# Reshaping a nanobody against a streptococcal bacteriocin immunity protein

The starting design is a 121-residue nanobody (VHH) set against the helices and loops of a bacteriocin immunity protein from Streptococcus. All structures and binding effects here are computed, not measured.

Target: MTEKEFTEELVDIILSDISMEERNIIIEAKNNIENNEFFYKIIFNLKLRLGFLGIKGKLSPVTSEFYAKLLHDFPGREWGVPIRKLPKDNK

Starting binder: QVQLQESGGGLVQAGGSLRLSCAASGRTDNILIMGWYRQAPGKERELVATIDGNDNTFYADSVRGRFTIARDNAKNTVYLQMNSLNPEDTAVYYCNAVRLDVDELELNYYWGQGTQVTVSS

Predicted structure:
């Protein structure tokens, strides 16, 4: 997922039928992009905040699909079988 | 720590079906999403399908309509039903789980050892 694709997807999700909790998380991420926050911080925070909703069973289908892509494109710590090579973060 | 055990791979003729299983054990609290990846020779590992705790699913375009992911709510087990298989589906299939570590505030990805699926023409 490129940064351009990421930004476009945030807009689509914000406009979707999702909870206010989900919407607020996504809006904050979009605002941080617009304020030139470091992309790796935006991704890290988004993964955690949506993760806490996820363990509570509060992700809508639209947000869950986005979250699956987010986790795929920006993996965390990996255990077991050999890890995909990650691109370097932008500063 | 999460251990993942895949099963159900094998050799099948084109047009056939297989059902993969993945059982999670160990620290299975706070697993956010489970899914399947695959890696064919000379290709990068690709995401195939995922399922979250609310049974929301995601499918790669290449398998949408042919594969179905499902979860056994009682057992931390996910299944991948693969129908209408073609030779391009030949790969090692890896189970994946993503767990939120609330103490470290980190997402940990766990992988199984893989199960071979071979689709002959």
């Amino acid at each position: 997922m490129t940064e351009k694709e990421f930004t476009e997807e945030l807009v689509d999700i914000i406009l979707s039928d999702i909870s206010m909790e989900e919407r607020n998380i996504i809006i904050e991420a979009k605002n941080n992009i617009e304020n030139n926050e470091f992309f790796y911080k935006i991704i890290f925070n988004l993964k955690l905040r949506l993760g806490f909703l996820g363990i509570k069973g509060k992700l809508s289908p639209v947000t869950s699909e986005f979250y699956a892509k987010l986790l795929h494109d920006f993996p965390g710590r990996e255990w077991g079988v050999p890890i995909r090579k990650l691109p370097k973060d932008n500063k | 720590q999460v251990q993942l055990q895949e099963s159900g791979g094998g050799l099948v003729q084109a047009g056939g079906s297989l059902r993969l299983s993945c059982a999670a054990s160990g620290r299975t609290d706070n697993i956010l999403i489970m899914g399947w990846y695959r890696q064919a020779p000379g290709k990068e590992r690709e995401l195939v399908a995922t399922i979250d705790g609310n049974d929301n699913t995601f499918y790669a375009d290449s398998v949408r309509g042919r594969f179905t992911i499902a979860r056994d709510n009682a057992k931390n087990t996910v299944y991948l039903q693969m129908n209408s298989l073609n030779p391009e589906d030949t790969a090692v299939y890896y189970c994946n789980a993503v767990r939120l570590d609330v103490d470290e505030l980190e997402l940990n990805y766990y992988w199984g050892q893989g199960t071979q699926v071979t689709v002959s023409s």

Numbering is sequential along each chain, not by an antibody scheme. CDR1 and CDR3 cover the target's Gly51, Phe52 and Ile55, while CDR2 lies along target residues Gly57 to Lys69. The end of CDR3 and the framework after it pair backbone to backbone with the target loop bearing Arg77 and Trp79. Each variant is made from, and compared with, the best design so far: the incumbent.

## 1. F58A and L100W

This variant is predicted to associate less readily than the incumbent. In CDR2, Ala58 gives up phenylalanine's packing on the target's Glu65 and Lys69. In CDR3, the bulky Trp100 trades the target's Gly51 and Ile55 for Phe44 and Leu48, and the binder shifts. Either change could be responsible.

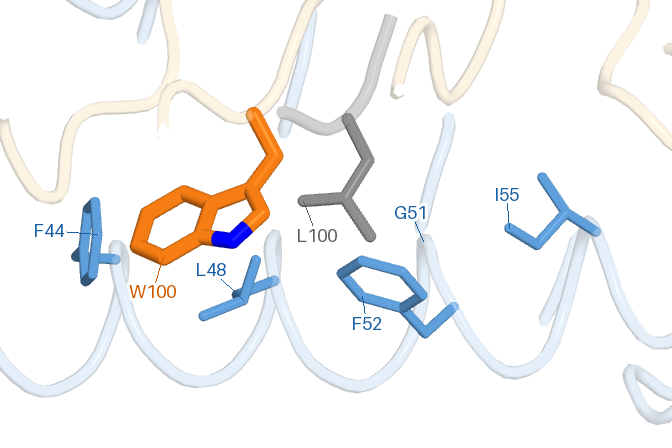
L100W beside target Phe44, Leu48 and Phe52, with the old side chain gray, the new one orange and target residues blue. Throughout, dashed lines are the polar contacts of just the one model drawn; the text goes by what most predictions agree on, which may be fewer bonds.

## 2. D52F and N108D

Predicted recognition of the target improves. The binder's Asp52 hydrogen-bonded to target Ser64, whereas phenylalanine lies against Leu59, Ser64, Tyr67 and Ala68, a largely nonpolar patch that plausibly suits a ring better than a charge. The binder resettles, and its Asn56 takes over the bond to Ser64. In CDR3, Asp108 loses asparagine's contact with target Trp79. Both changes carry forward.

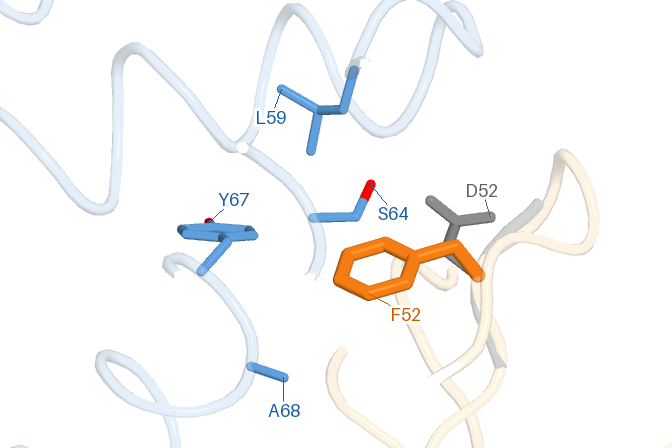
D52F among target Leu59, Ser64, Tyr67 and Ala68, with the old binder laid onto the new pose.

## 3. L32F and Y109K

Together these changes are predicted to be neutral for binding. In CDR1, Phe32 covers the same target residues as leucine: Gly51, Gly54, Ile55 and Tyr67. In CDR3, Lys109 only grazes target Leu71 and Pro75, losing tyrosine's hydrogen bond to the Leu71 backbone. A gain may mask a loss, and the incumbent stays.

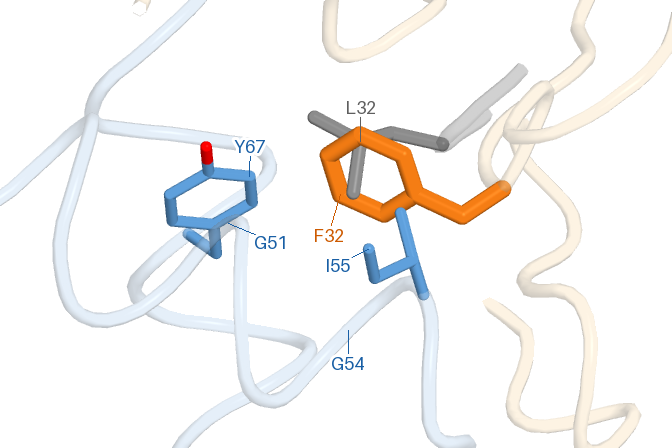
L32F against target Gly51, Gly54, Ile55 and Tyr67.

## 4. F52S and F58Y

The binder's modelled hold on the target is much weaker. Ser52 leaves the patch around target Leu59 and Tyr67 and just brushes Ser64. Tyr58 still rests on target Glu65 and Lys69, though no longer on Ala68. Losing the ring at binder position 52 looks the likelier cause.

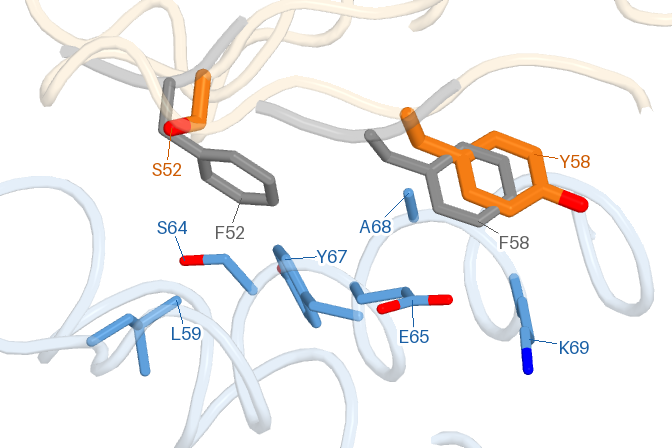
F58Y and F52S near target Leu59, Ser64, Glu65, Tyr67 and Lys69.

## 5. F52D, N56R, E106G and L107D

If these changes are introduced, binding is expected to weaken sharply. No reliable pose emerges, so only the old contacts offer clues. Charges replace the binder's Phe52, its hydrogen-bonding Asn56, and Leu107, which leaned on target Lys47. Glycine may also loosen CDR3.

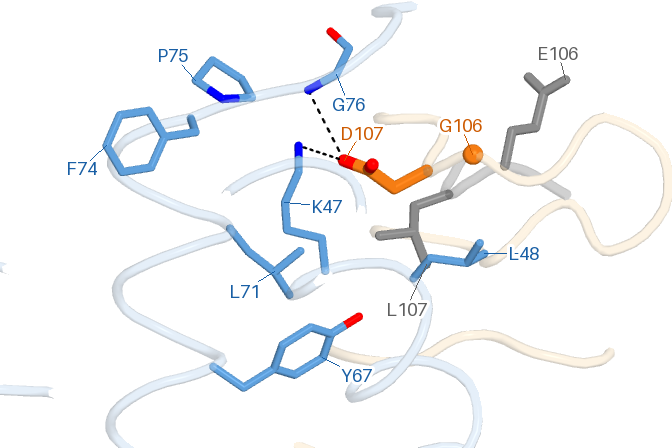
L107D and E106G with target Lys47, Leu48 and Leu71.

## 6. V102T and D103V

This variant is predicted to associate about as readily as the incumbent, which stays. Threonine is shaped like valine and keeps its contact with target Phe52. Binder position 103 makes no lasting contact with either side chain.

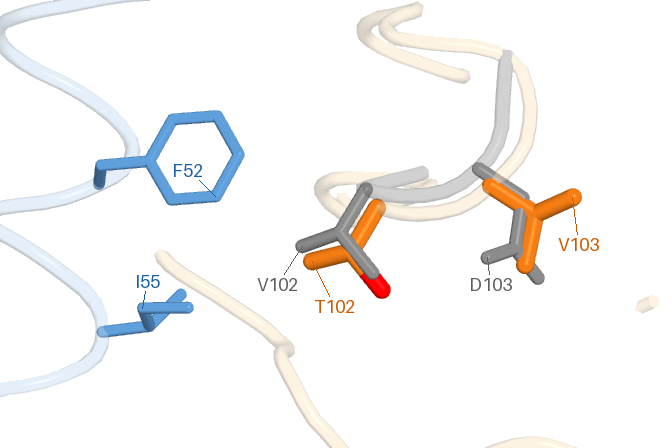
V102T and D103V near target Phe52 and Ile55, with the old binder laid onto the new pose.

## 7. L100I, V102I, L107Y and Y109N

Predicted recognition is far poorer, and the binder cannot be placed with confidence. These CDR3 positions had touched the target's Lys47, Gly51, Phe52, Ile55 and Leu71. Reshaping them all at once may spoil the loop's fit, but no single change can be blamed.

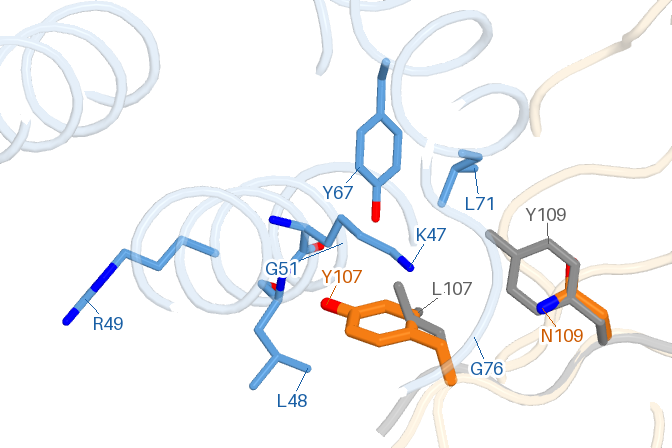
Y109N and L107Y near target Lys47, Leu48 and Leu71, with the variant laid onto the earlier design's pose.

## 8. E104N and E106Q

These changes have little predicted effect on binding, and neither is kept. Asn104 loses glutamate's contact with target Lys88, while Gln106 skims target Leu48 as before. The pose shifts, but these CDR3 charges appear dispensable here.

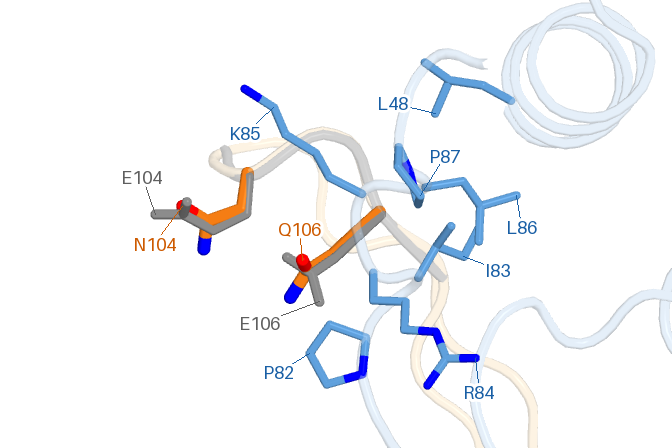
E106Q and E104N with target Leu48 and the stretch from Pro82 to Pro87.

## 9. I33M and E106D

The computed hold on the target is essentially unchanged. In CDR1, Met33 rests on target Leu71 as isoleucine did. Asp106 swaps a glancing touch on target Leu48 for contact with Phe44. Both changes preserve side-chain character, and the incumbent stays.

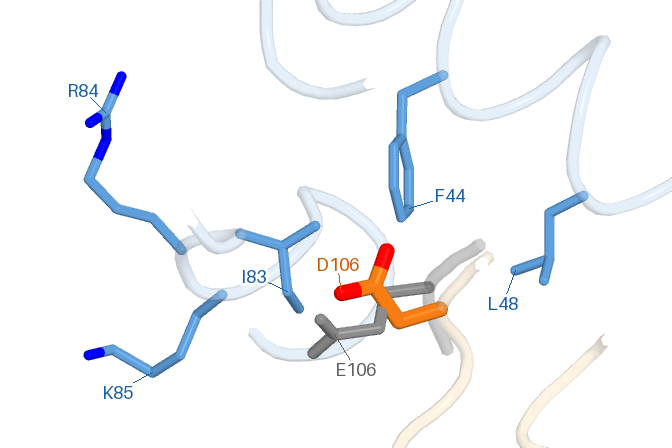
E106D near target Phe44 and Leu48.

## 10. N56S and Y109L

With these changes, binding is expected to fall steeply, and no dependable pose is found. The binder's Asn56 had hydrogen-bonded to target Ser64 and the Leu59 backbone, which serine may be too short to bridge. Leucine cannot make Tyr109's side-chain bond to the backbone of target Leu71. Either loss could matter.

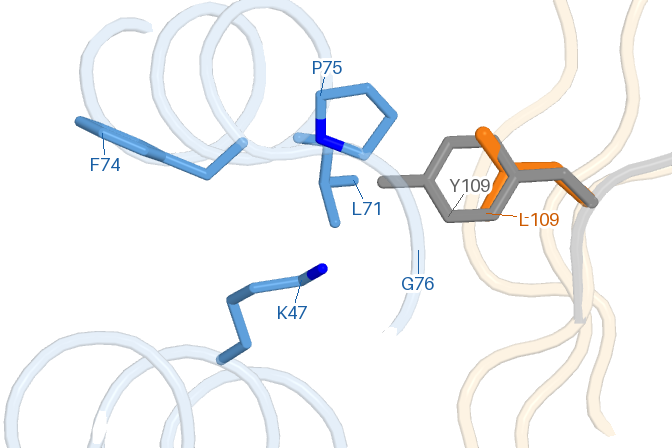
Y109L near target Lys47, Leu71 and Pro75, with the variant laid onto the earlier design's pose.

## 11. L32F, I33M, G53L and L107I

This variant is predicted to associate more readily than the incumbent. The pose adjusts, and flexible Met33 now reaches target Tyr67 and Ala68 as well as Leu71. Leu53 meets target Ile55, where glycine offered nothing. Ile107 adds target Leu48 to its Lys47 contact, and Phe32 keeps leucine's partners.

Broader nonpolar coverage is a plausible explanation. L32F and I33M each appeared earlier in neutral pairs, so the benefit may depend on the other changes or on the combination. All four carry forward.

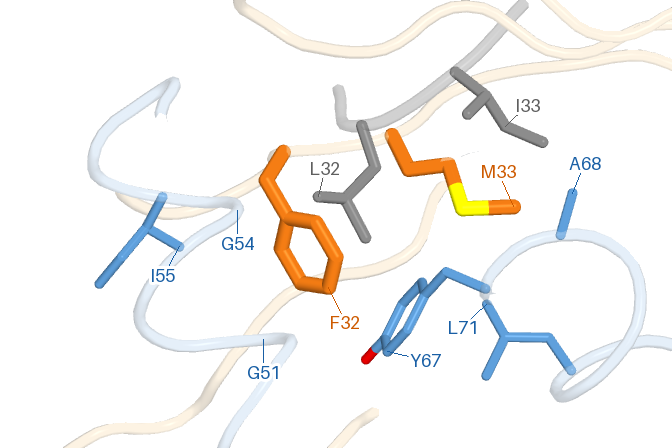
L32F and I33M against target Gly51, Ile55, Tyr67, Ala68 and Leu71.

## 12. E106V and Y109K

Predicted recognition is better. Val106 gives up a salt bridge to target Lys88 and makes only light contacts. Tyr109 had been hydrogen-bonding to target Lys47; lysine instead bonds to the Leu71 backbone and lies on Pro75, while its main chain pairs with Arg77 and Trp79. The binder's Glu104 and Asp108 also gain salt bridges to target Arg77.

Y109K was part of a neutral pair in variant 3, so its surroundings probably matter. Both changes carry forward.

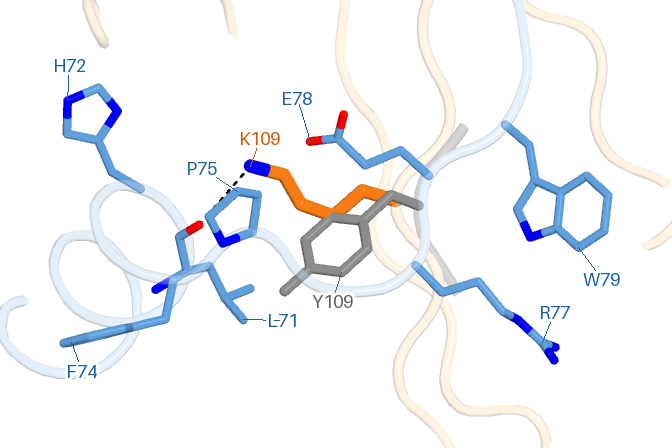
Y109K beside target Leu71, Pro75, Arg77 and Trp79.

## 13. F32L, V98P, L105V and D108N

These changes are predicted to hurt binding badly. Leu32 and Pro98 keep their positions' contacts, although proline may strain the base of CDR3. The shorter Val105 loses target Phe52, and uncharged Asn108 loses the salt bridge to target Arg77. The binder's own Phe52 also slips off target Leu59 and Tyr67, so the damage seems widespread.

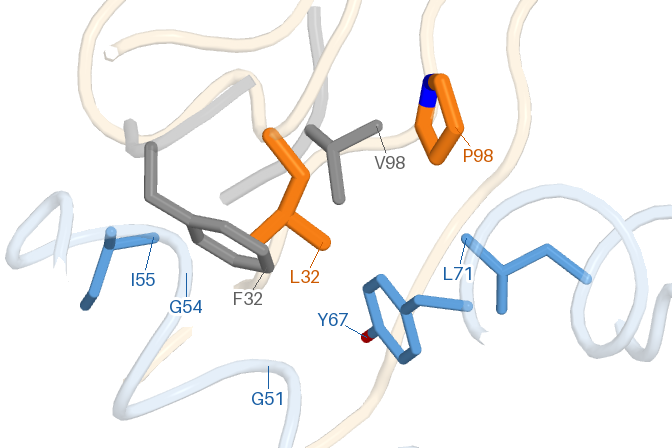
F32L and V98P with target Gly51, Ile55, Tyr67 and Leu71.

## 14. L53Q and D108Y

The modelled hold on the target is weaker. Gln53 stays against target Ile55 and adds a hydrogen bond to its backbone. Tyr108 still touches target Trp79, but loses aspartate's hydrogen bond to it and the salt bridge to Arg77. The binder's Glu104 also lets go of that arginine, pointing to D108Y as the costlier change.

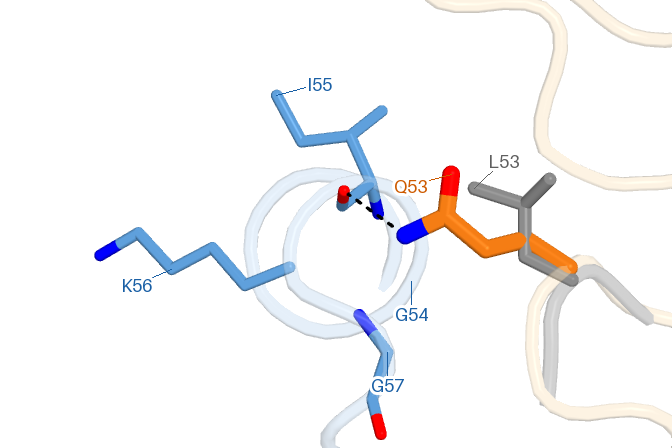
L53Q near target Ile55, Lys56 and Gly57.

## 15. N54S and L100V

If these changes are made, binding is expected to weaken. In CDR2, Ser54 keeps a hydrogen bond to the backbone of target Leu59 but loses asparagine's bond to Gly57. Val100 no longer reaches target Leu48. Both side chains are shorter, and lost reach may explain the decline.

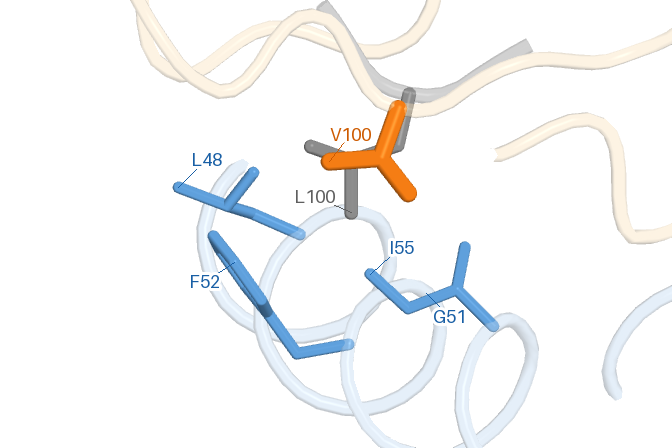
L100V among target Leu48, Gly51, Phe52 and Ile55.

## 16. N54D and V106R

This variant is predicted to associate less readily. Asp54, lacking asparagine's hydrogen-bond donor, loses the bond to the backbone of target Gly57. Arg106 puts a positive charge beside target Arg77, and the salt bridge from the binder's Glu104 disappears. Both effects could contribute.

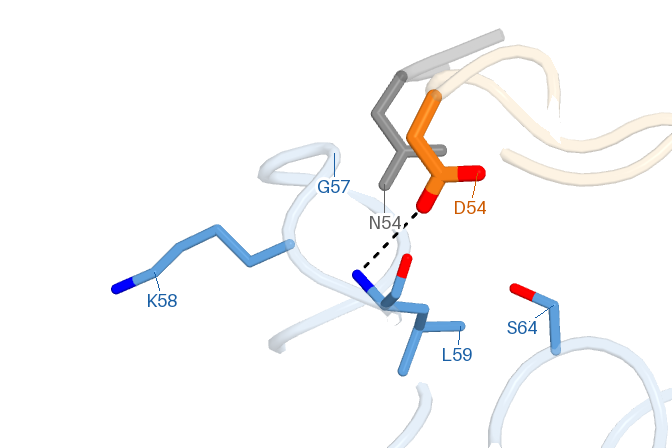
N54D near target Gly57, Lys58 and Leu59.

## 17. F32L and F52R

Predicted recognition is much poorer, with no trustworthy pose. Leucine served at binder position 32 in earlier designs, which casts more suspicion on Arg52. It replaces the ring that covered target Leu59 and Tyr67 with a long, charged side chain.

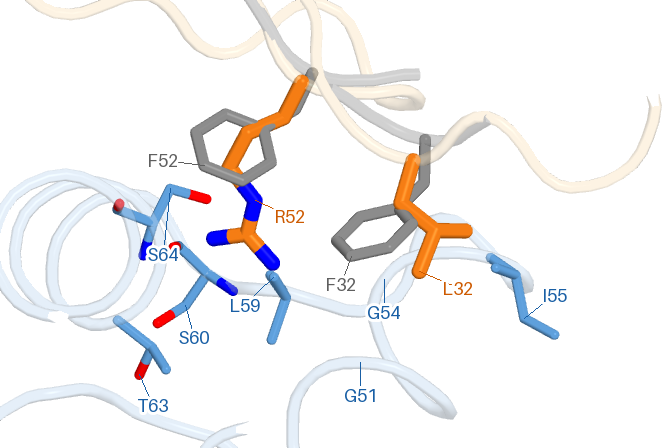
F32L and F52R near target Ile55, Leu59 and Ser64, with the variant laid onto the earlier design's pose.

## 18. L53Q and L100Y

These changes are about neutral for predicted binding, and the incumbent stays. Gln53 again bonds to the backbone of target Ile55. Tyr100 retains leucine's contacts with target Leu48, Gly51, Phe52 and Ile55. The binder's Leu105 loses its packing, perhaps offset by a new salt bridge from Asp101 to target Arg77. Glutamine's apparent tolerance here adds to the suspicion of D108Y in variant 14.

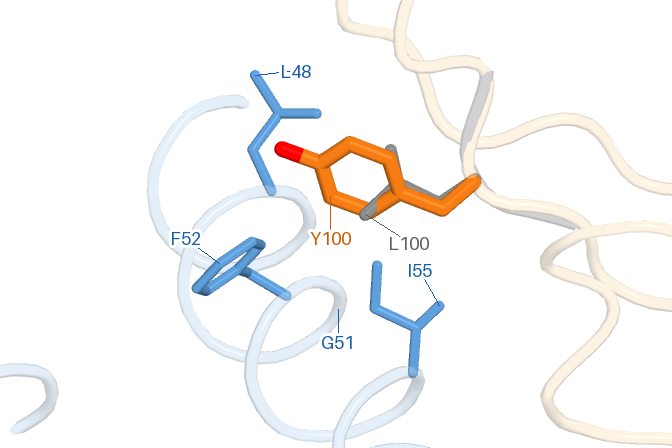
L100Y among target Leu48, Gly51, Phe52 and Ile55.

## 19. F32W and Y110H

The computed hold on the target is weaker. Trp32 extends onto target Leu59, while the binder's Phe52 loses both Leu59 and Tyr67, suggesting that the larger ring crowds its neighbor. In CDR3, His110 still touches target Trp79, but its smaller ring may share the blame.

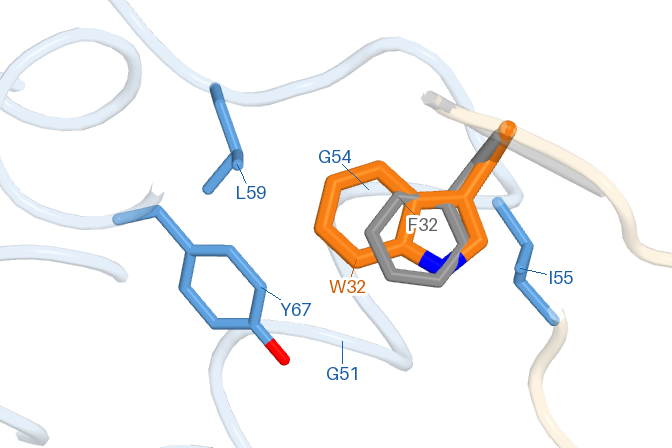
F32W against target Gly51, Ile55, Leu59 and Tyr67.

## What the target wants

Variant 12 is the best design overall. It carries L32F, I33M, D52F, G53L, E106V, L107I, N108D and Y109K, has a confidently modelled interface, and is predicted to bind far better than the start.

Final binder: QVQLQESGGGLVQAGGSLRLSCAASGRTDNIFMMGWYRQAPGKERELVATIFLNDNTFYADSVRGRFTIARDNAKNTVYLQMNSLNPEDTAVYYCNAVRLDVDELVIDKYWGQGTQVTVSS

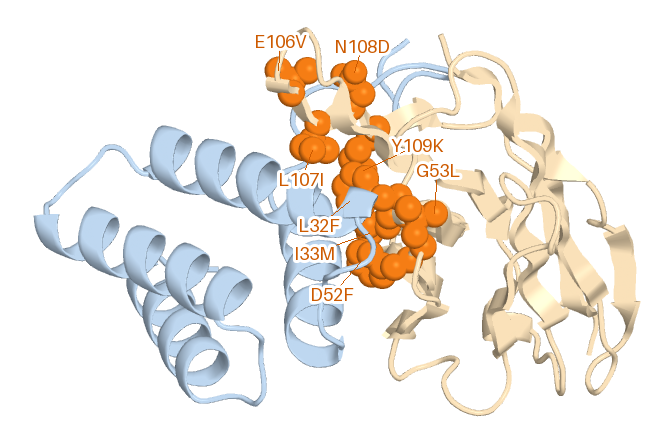
The final complex, with the target pale blue, the binder pale orange and the side chains that differ from the start as orange spheres.

The predictions favor nonpolar cover over the target's helices, though changes always came in groups and individual credit is inferred. The clearest preference is phenylalanine at binder position 52, against target Leu59, Ser64 and Tyr67. The binder's Phe32, Met33 and Leu53 extend that cover across target Ile55, Tyr67 and Leu71. Its Leu100, Leu105 and Ile107 do likewise around target Leu48 and Phe52.

At the target's loops, they favor well-placed polar groups: binder Asn54 and Asn56 for the Gly57 and Leu59 backbone, Asp108 for Arg77 and Trp79, and, in the final setting, Lys109 for the Leu71 backbone. Binder positions 102 to 104 appear more forgiving.

The models argue against small or charged side chains at binder position 52, tryptophan crowding it from position 32, shortening positions 54, 56 or 100, and placing arginine at position 106 next to the target's Arg77.